Engineer: The target is a bacterial Rieske domain-containing protein, possibly just one domain of it, and the site spans several strands and their neighbouring loops. The binder is an antibody Fv, numbered sequentially along each chain.

Target: MAGFVPVLTTPELGPGEMREVHAHGRDLLLVNVGQTYYALDARCPDDGTNLAREGRLTGTVLLCPRDDSAFEVRTGERLAPAGRPPLGRYAIRVEENTIAVGPRLS

Starting design: VH: EVQLQQSGPELVKPGASVKMSCKASGYTFTNYDMHWVKQKPGQGLEWIGYIDPENGDTKYNEKFKGKATLTSDKSSSTAYMELSSLTSEDSAVYYCARSGASVYWGQGTLVTVSA VL: DIVMTQSPATLSVTPGDRVSLSCRASQSIELYLHWYRQKSHESPRLLIKYATFLNSGIPSRFSGSGSGSDFTLSINSVEPEDVGVYYCQNIYVSVSTFGSGTKLEIK

Folding the sequences together gives this model.
Amino acid sequence: MAGFVPVLTTPELGPGEMREVHAHGRDLLLVNVGQTYYALDARCPDDGTNLAREGRLTGTVLLCPRDDSAFEVRTGERLAPAGRPPLGRYAIRVEENTIAVGPRLS
Amino acid sequence: EVQLQQSGPELVKPGASVKMSCKASGYTFTNYDMHWVKQKPGQGLEWIGYIDPENGDTKYNEKFKGKATLTSDKSSSTAYMELSSLTSEDSAVYYCARSGASVYWGQGTLVTVSA
Amino acid sequence: DIVMTQSPATLSVTPGDRVSLSCRASQSIELYLHWYRQKSHESPRLLIKYATFLNSGIPSRFSGSGSGSDFTLSINSVEPEDVGVYYCQNIYVSVSTFGSGTKLEIK
């Protein structure tokens, strides 16, 4: 399965934590929710806000205070405001404490 | 700061219609849906529907289809709700609310239907 | 339609009490729930968004918990200004519903 880039180890990203990582020529957001990892675009599609720095995570909901937006981290789906672009979502593989990011899923 | 200023109270007769307004400021009007909520005196909150001011798309609670009509005007950043065929059951305070990750409310418009 | 059931209907307390207000959805709404307080003759005020996130400007004595179909709003030390009616709102799908409310009173 070519295209997976190691970015972090599991001890480096605890539950409820987010971290900006670089993979596939882009800055991505890596999120740990309940020992499940997700990879998303690090930038809000509306205004380019860096969600790794300015985002706030509650459960699976990622909030951007700057533009009052919300996203579902499991799917990248935009929750608010309606009718605006989602975040890109990327494949994740975890092997022996290594977290790797794969191709874009959506 | 986000503000929603609603039109003043209305005293109307049964069978008539009323159109109220909700003027938005402090944000890009077309980026957020505008919701409308009914509250009869001493009672709870009842969702009426929303309008997407970017394209005019609406969604209604089935209970209010045929009763409420939602419109908006991009150029004045104003949302409107028209209530038709008024009865005493329509006497209530009506709120507009802008829905983003946070929700901001107008001050409400009191409608009193009296013979 | 998703029915939101709030309990108790009325809660009478003494200032300083810790209280918990319940909201139950008829099916899972994940974390997609808001909590409001409405004081007499005022618009509702958003307290908690997405079940657990304290809204800006809301005192830290308020907190939200739960997910799926069972949600709780907690006030760790009630103050007299907290009198009002508390509503939960389902925001899971484009069609929204509110709970019937819990009235909080001071004894």
């Amino acid at each position: 399965m070519a295209g997976f880039v190691p970015v972090l180890t599991t001890p480096e990203l605890g539950p409820g934590e987010m971290r900006e990582v670089h993979a596939h020529g882009r800055d991505l957001l890596l999120v740990n929710v309940g020992q499940t990892y997700y990879a998303l675009d690090a930038r809000c599609p509306d205004d380019g806000t860096n969600l790794a720095r300015e985002g706030r995570l509650t459960g699976t909901v990622l909030l951007c205070p700057r533009d009052d937006s919300a996203f579902e981290v499991r799917t990248g789906e935009r929750l608010a405001p309606a009718g605006r672009p989602p975040l890109g979502r990327y494949a994740i593989r975890v092997e022996e404490n290594t977290i790797a990011v794969g191709p874009r899923l959506s | 700061e986000v503000q929603l200023q609603q039109s003043g109270p209305e005293l109307v007769k049964p069978g008539a219609s009323v159109k109220m307004s909700c003027k938005a400021s402090g944000y890009t009007f077309t980026n957020y849906d505008m919701h409308w909520v009914k509250q009869k005196p001493g009672q709870g909150l009842e969702w009426i529907g929303y309008i997407d001011p970017e394209n005019g798309d609406t969604k209604y609670n089935e209970k209010f289809k045929g009763k409420a009509t939602l419109t908006s005007d991009k150029s004045s950043s104003t949302a409107y709700m028209e209530l038709s065929s008024l009865t005493s059951e329509d006497s209530a305070v009506y709120y507009c609310a802008r829905s983003g990750a946070s929700v901001y409310w107008g001050q409400g418009t009191l409608v009193t239907v009296s013979a | 339609d998703i029915v939101m059931t709030q309990s108790p209907a009325t809660l009478s307390v003494t200032p300083g009490d810790r209280v918990s207000l319940s909201c139950r959805a008829s099916q899972s709404i994940e974390l997609y729930l808001h909590w409001y307080r409405q004081k007499s003759h005022e618009s509702p005020r958003l307290l908690i968004k997405y079940a657990t996130f304290l809204n800006s400007g809301i005192p830290s004595r308020f907190s939200g918990s739960g997910s799926g179909s069972d949600f709780t709003l907690s006030i760790n030390s009630v103050e007299p200004e907290d009198v009002g009616v508390y509503y939960c709102q389902n925001i899971y799908v484009s069609v929204s519903t509110f709970g019937s409310g819990t009235k909080l009173e001071i004894k």

Analyst: All the structures and outcomes here are computational predictions, with no experimental measurement behind them. In the starting model, the heavy chain's CDR-H3 gathers around target Asp68, while the light chain covers a hydrophobic patch formed by target Val61, Leu63, Ala70 and Leu79. Each candidate is made from the running best and compared with it.

Engineer: What happens with heavy-chain S102T + light-chain Y92K?

Analyst: Heavy-chain Ser102 hydrogen-bonds to target Asp68 through both backbone and side chain, while light-chain Tyr92 has no lasting target contact. The candidate ranks better and becomes the running best. Thr102 keeps both bonds, and Lys92 makes no stable contact either. Threonine's branched side chain might steady the loop, but the contacts don't explain the gain, and neither mutation can be credited alone.

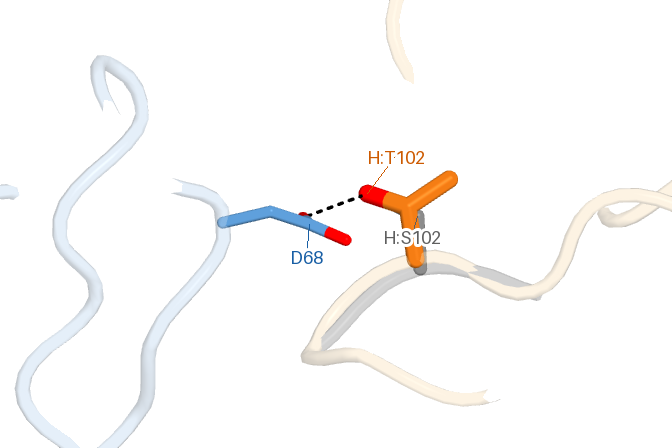
Heavy-chain S102T beside target Asp68, with the old side chain gray, the new one orange and the target blue. In every panel, a dashed line is a polar contact in that particular model; the text counts only contacts that most of the models share.

Engineer: How about heavy-chain R98Y + light-chain F53N?

Analyst: Heavy-chain Arg98 forms a salt bridge with target Asp68, and light-chain Phe53 lies against target Arg56, Thr58 and Leu63. This pair ranks far worse, and the binder cannot be placed reliably. Losing the positive charge, the aromatic cover or both could be responsible.

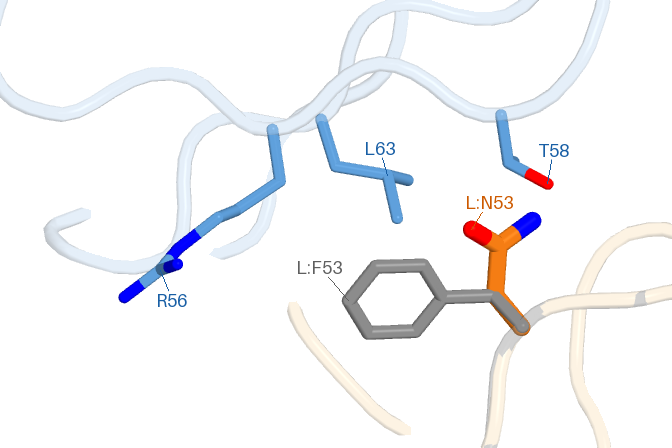
Light-chain F53N, overlaid on the earlier pose, with target Arg56, Thr58 and Leu63.

Engineer: And heavy-chain T102G alone?

Analyst: Thr102 holds target Asp68 with its backbone and its hydroxyl. With glycine, the candidate ranks far worse and its pose is uncertain. Glycine has no hydroxyl to offer the carboxylate and may also loosen the loop here.

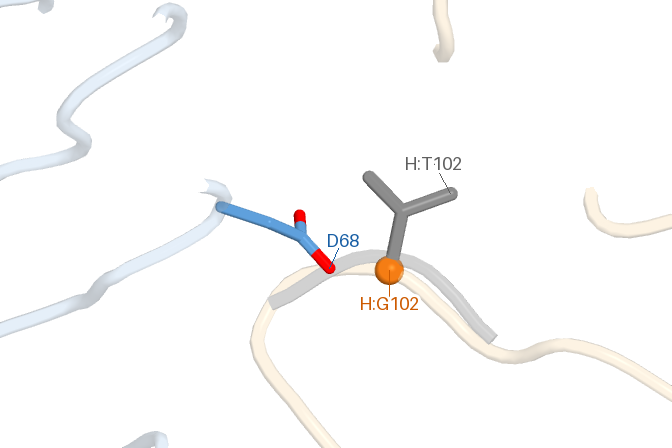
Heavy-chain T102G next to target Asp68.

Engineer: What does heavy-chain A101M do?

Analyst: Ala101 nestles against target Asp68 and Ser69, and its backbone hydrogen-bonds to both the backbone and side chain of Asp68. Methionine ranks far worse. No dependable complex emerges, perhaps because such a close backbone approach leaves little room for a long side chain.

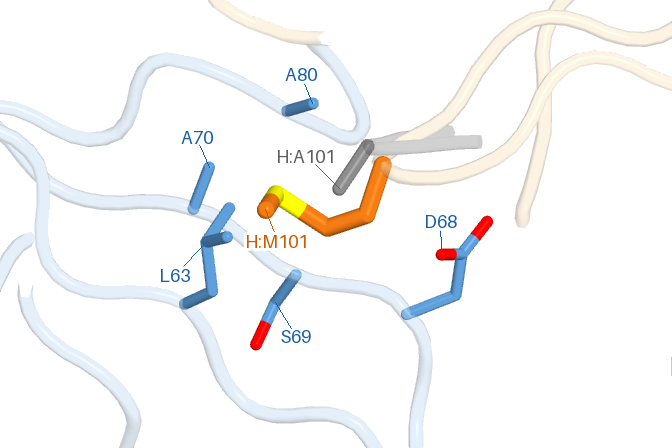
Heavy-chain A101M, overlaid on the earlier pose, among target Leu63, Asp68, Ser69, Ala70 and Ala80.

Engineer: What about heavy-chain A101K?

Analyst: It replaces the same alanine beside target Asp68 and Ser69, and it too ranks far worse, with no trustworthy placement. A positive charge might seem to suit the aspartate, but size probably matters more.

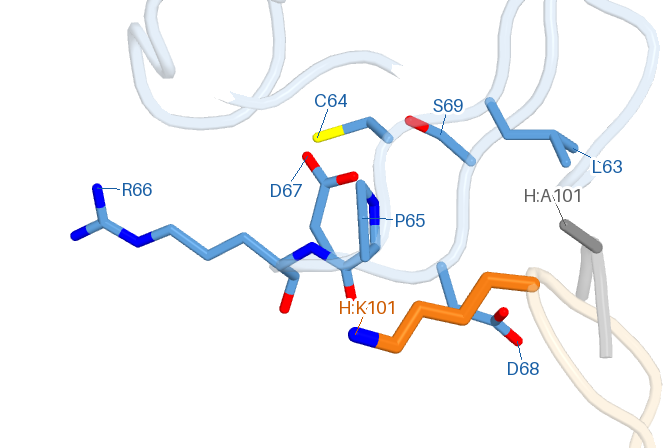
Heavy-chain A101K, overlaid on the earlier pose, along target Leu63 through Ser69.

Engineer: Take heavy-chain Y32N + light-chain Y50W + light-chain T52S.

Analyst: Heavy-chain Tyr32 hydrogen-bonds to the backbone of target Asp67 and rests against Pro81. Light-chain Tyr50 covers the hydrophobic patch, and light-chain Thr52 hydrogen-bonds to target Thr58. The combination ranks far worse. Trp50 and Ser52 preserve their predecessors' contacts, whereas Asn32 loses the hydrogen bond and only grazes the proline. That points to Y32N, though it isn't isolated.

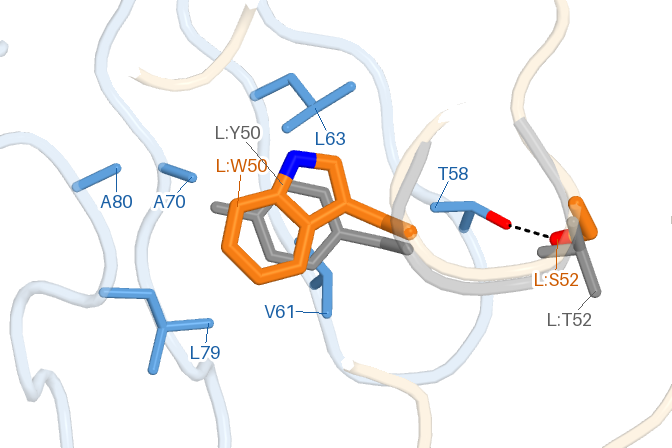
Light-chain Y50W + T52S with target Thr58, Val61, Leu63, Ala70 and Leu79.

Engineer: How does heavy-chain S99G fare?

Analyst: Ser99 only brushes target Pro81. Glycine ranks better, so it joins the running best. Gly99 itself hardly meets target Asp68, but heavy-chain Asp33 and Tyr50 now lie against target Ala82, with Asp33 also hydrogen-bonding to its backbone. Heavy-chain Ala101 gives up its contact with target Ser69. Removing the side chain plausibly lets the neighbouring loops settle onto the target.

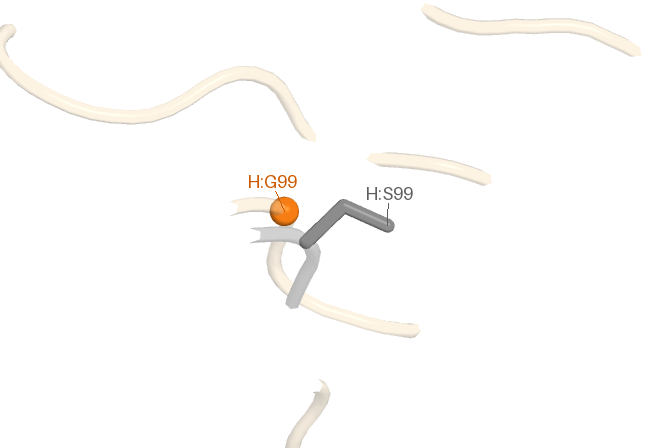
Heavy-chain S99G, with no target residue near enough to draw.

Engineer: What comes of heavy-chain A101I + light-chain T52Y?

Analyst: Heavy-chain Ala101 still hugs target Asp68, and light-chain Thr52 bonds to target Thr58. The result ranks far worse, with its binding mode unresolved. Crowding by isoleucine would fit the other substitutions at 101, although the bulky tyrosine may contribute.

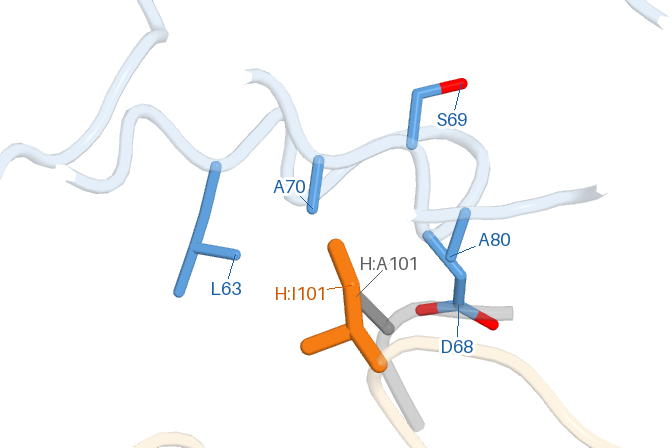
Heavy-chain A101I among target Leu63, Asp68, Ser69, Ala70 and Ala80.

Engineer: And heavy-chain G99Y + light-chain Y50L?

Analyst: Heavy-chain Gly99 skims target Asp68, while light-chain Tyr50 spreads over target Val61, Leu63 and Ala70. This candidate ranks far worse and yields no reliable structure for the complex. Tyrosine may overfill the space at 99, or leucine may cover the patch less well than a flat ring.

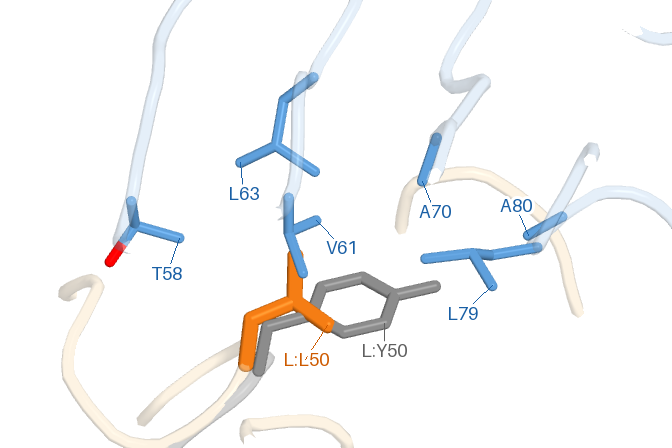
Light-chain Y50L, overlaid on the earlier pose, facing target Val61, Leu63, Ala70 and Leu79.

Engineer: What about heavy-chain D52N + heavy-chain A101L + light-chain E30Y?

Analyst: Heavy-chain Asp52 makes glancing contact with target Ala82 and Gly83, and heavy-chain Ala101 bonds to target Asp68. Light-chain Glu30 forms a salt bridge with target Arg74 but sits near the like-charged target Glu72. Together the mutations rank far worse, leaving the pose in doubt. Leucine's bulk is a likely cause, and any relief from charge repulsion comes at the price of the salt bridge.

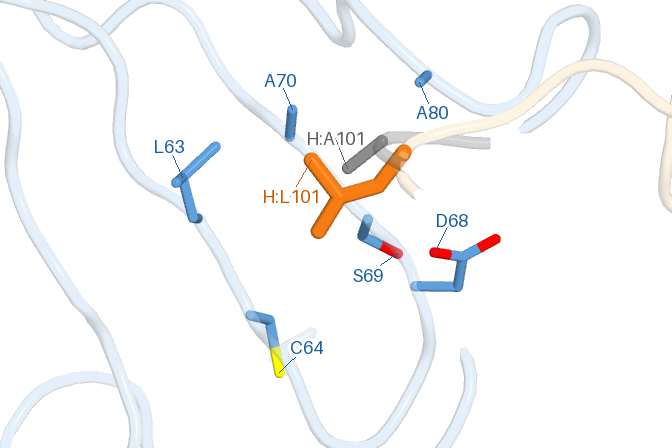
Heavy-chain A101L with target Leu63, Cys64, Asp68, Ser69 and Ala70.

Engineer: Consider heavy-chain R98S + light-chain T52D.

Analyst: Heavy-chain Arg98 pairs with target Asp68, and light-chain Thr52 with target Thr58. The candidate ranks far worse, and the binder shifts. Ser98 has no persistent contact, while the new Asp52 forms a salt bridge with target Arg56. Light-chain Leu31 also meets that arginine, and light-chain Lys49 bonds to the backbones of target Pro65 and Arg66. Meanwhile, heavy-chain Asn31, Tyr32 and Asp33 lose their hydrogen bonds to target Arg84, Asp67 and Ala82, respectively. The new contacts apparently cannot replace the heavy chain's hold.

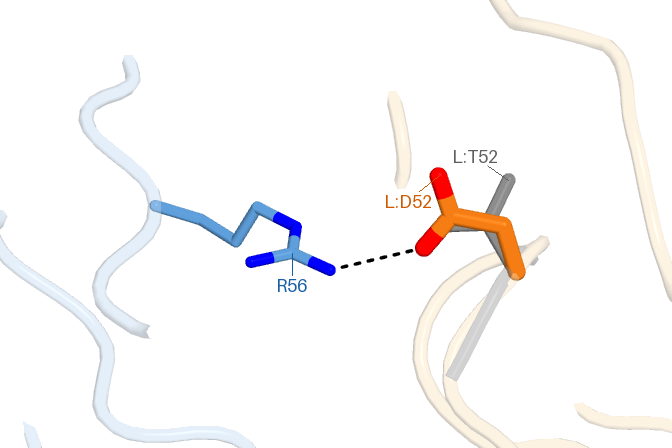
Light-chain T52D beside target Arg56, with the old binder overlaid on the new pose.

Engineer: How does heavy-chain Y50W + light-chain L31H + light-chain Y50M do?

Analyst: Heavy-chain Tyr50 touches target Ala82, light-chain Leu31 meets target Gly59 and Val61, and light-chain Tyr50 covers target Val61, Leu63 and Ala70. It ranks far worse, without a convincing docked arrangement. A more polar histidine and the loss of a ring may suit the hydrophobic patch poorly, but the three effects cannot be separated.

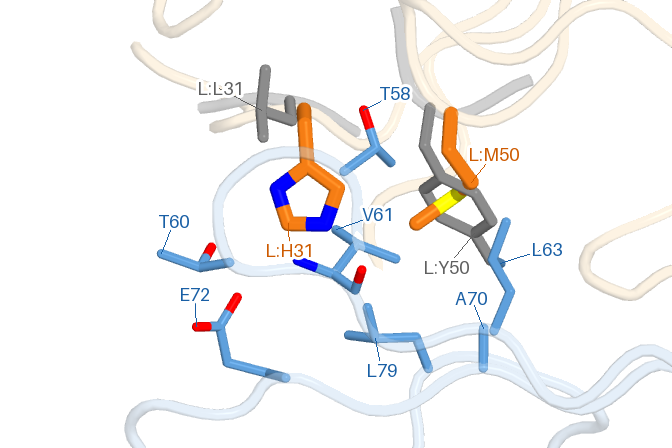
Light-chain L31H + Y50M, overlaid on the earlier pose, near target Thr60, Val61, Leu63 and Ala70.

Engineer: And heavy-chain N31R + light-chain T52A + light-chain V93S?

Analyst: The backbone of heavy-chain Asn31 hydrogen-bonds to target Arg84, light-chain Thr52 bonds to target Thr58, and light-chain Val93 has no regular target partner. This one ranks better, and all three mutations carry forward. Arg31 keeps the backbone bond and adds a hydrogen bond to the backbone of target Asp46. Ala52 loses its bond and just brushes the threonine, while Ser93 stays unengaged. Arginine's reach may explain the gain, though no candidate tests it alone.

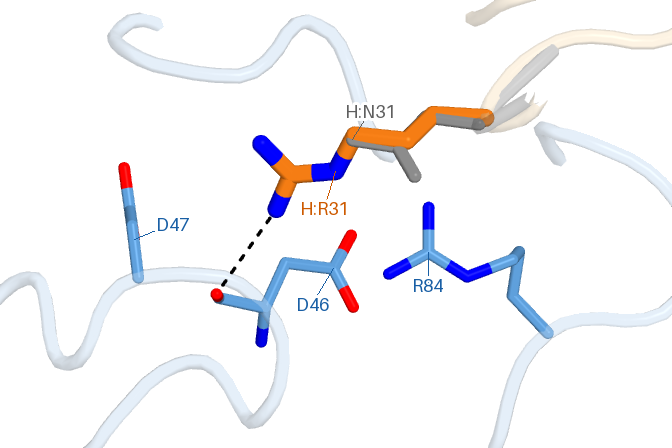
Heavy-chain N31R with target Asp46, Asp47 and Arg84.

Engineer: What happens with heavy-chain T102V + light-chain Y50M?

Analyst: Heavy-chain Thr102 bonds to target Asp68, and light-chain Tyr50 lies across the hydrophobic patch. The pair ranks far worse, and its placement is unclear. Valine has threonine's shape without the hydroxyl, so the result agrees with T102G, but losing the aromatic ring could matter too.

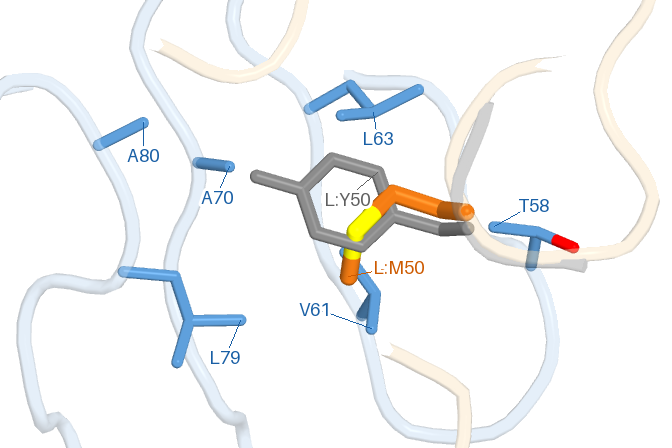
Light-chain Y50M, overlaid on the earlier pose, facing target Val61, Leu63, Ala70 and Leu79.

Engineer: How about heavy-chain Y32N + heavy-chain R98E + light-chain Y32R?

Analyst: Heavy-chain Tyr32 engages target Asp67 and Pro81, and heavy-chain Arg98 offsets the charge of target Asp68. Light-chain Tyr32 leans on target Val61 and Leu79 and hydrogen-bonds to target Glu72. The candidate ranks far worse. Asn32 retains only the proline contact, Glu98 puts a negative charge beside the aspartate, and the heavy chain's contacts with target Ala82 disappear. Arg32 still touches target Leu79 and gains a salt bridge with target Glu77, but repulsion and lost hydrogen bonds probably outweigh that.

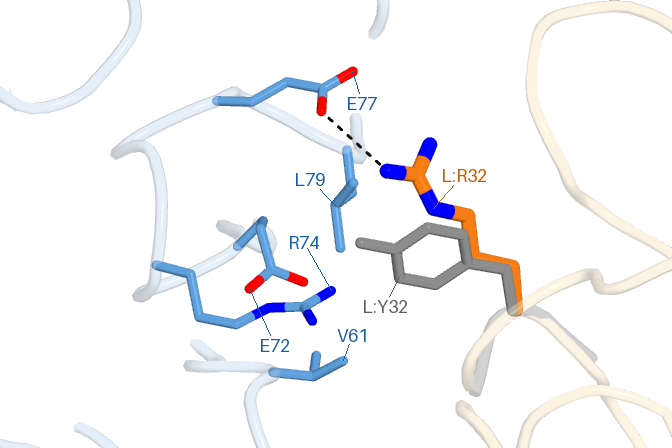
Light-chain Y32R among target Val61, Glu72, Arg74, Glu77 and Leu79.

Engineer: What does heavy-chain A101L + light-chain Y32L give?

Analyst: Heavy-chain Ala101 sits against target Asp68, and light-chain Tyr32 contacts target Val61, Leu79 and Glu72. With two leucines, the design ranks far worse and has no credible pose. Crowding at 101 is again plausible, and leucine at 32 cannot hydrogen-bond to the glutamate as tyrosine does.

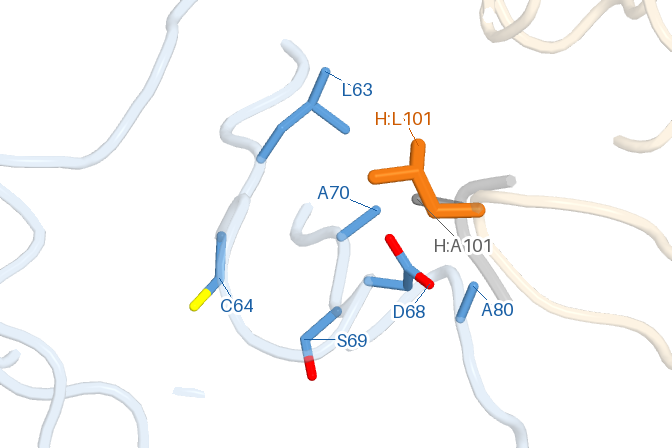
Heavy-chain A101L near target Leu63, Asp68, Ser69, Ala70 and Ala80.

Engineer: Which design is best overall?

Analyst: The one carrying heavy-chain N31R + S99G + S102T and light-chain T52A + Y92K + V93S. It ranks far better than the start, and its interface is predicted with confidence.

Final design: VH: EVQLQQSGPELVKPGASVKMSCKASGYTFTRYDMHWVKQKPGQGLEWIGYIDPENGDTKYNEKFKGKATLTSDKSSSTAYMELSSLTSEDSAVYYCARGGATVYWGQGTLVTVSA VL: DIVMTQSPATLSVTPGDRVSLSCRASQSIELYLHWYRQKSHESPRLLIKYAAFLNSGIPSRFSGSGSGSDFTLSINSVEPEDVGVYYCQNIKSSVSTFGSGTKLEIK

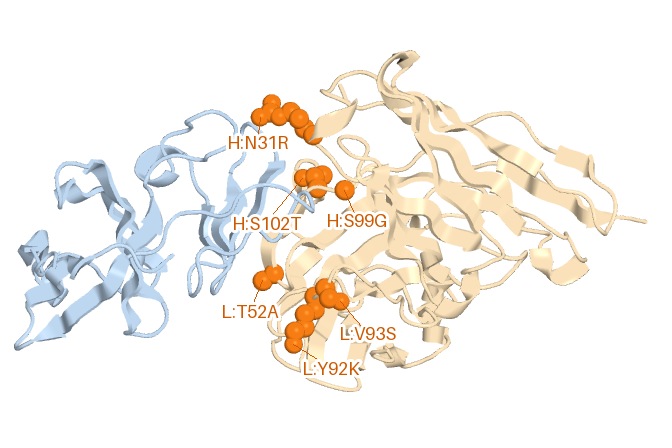
The final complex, with the target pale blue, the binder pale orange and side chains that differ from the start as orange spheres.

Engineer: So what does this target want from a binder?

Analyst: The predictions favor a compact CDR-H3 around target Asp68, with heavy-chain Arg98 supplying positive charge, Ala101 a close backbone approach and Thr102 a hydroxyl. Heavy-chain Gly99 seems to help Asp33 and Tyr50 of that chain reach target Ala82. Nearby, the long heavy-chain Arg31 and aromatic Tyr32 hydrogen-bond to the target's backbone.

They also favor light-chain Leu31 and the rings of light-chain Tyr32, Tyr50 and Phe53 over the hydrophobic patch, although that evidence comes from combined mutations. The hydrogen bond from light-chain position 52 appears dispensable. The changes to avoid are bulk at heavy-chain 101, loss of the hydroxyl at heavy-chain 102, and probably loss of the positive charge at heavy-chain 98, even when a new salt bridge forms elsewhere.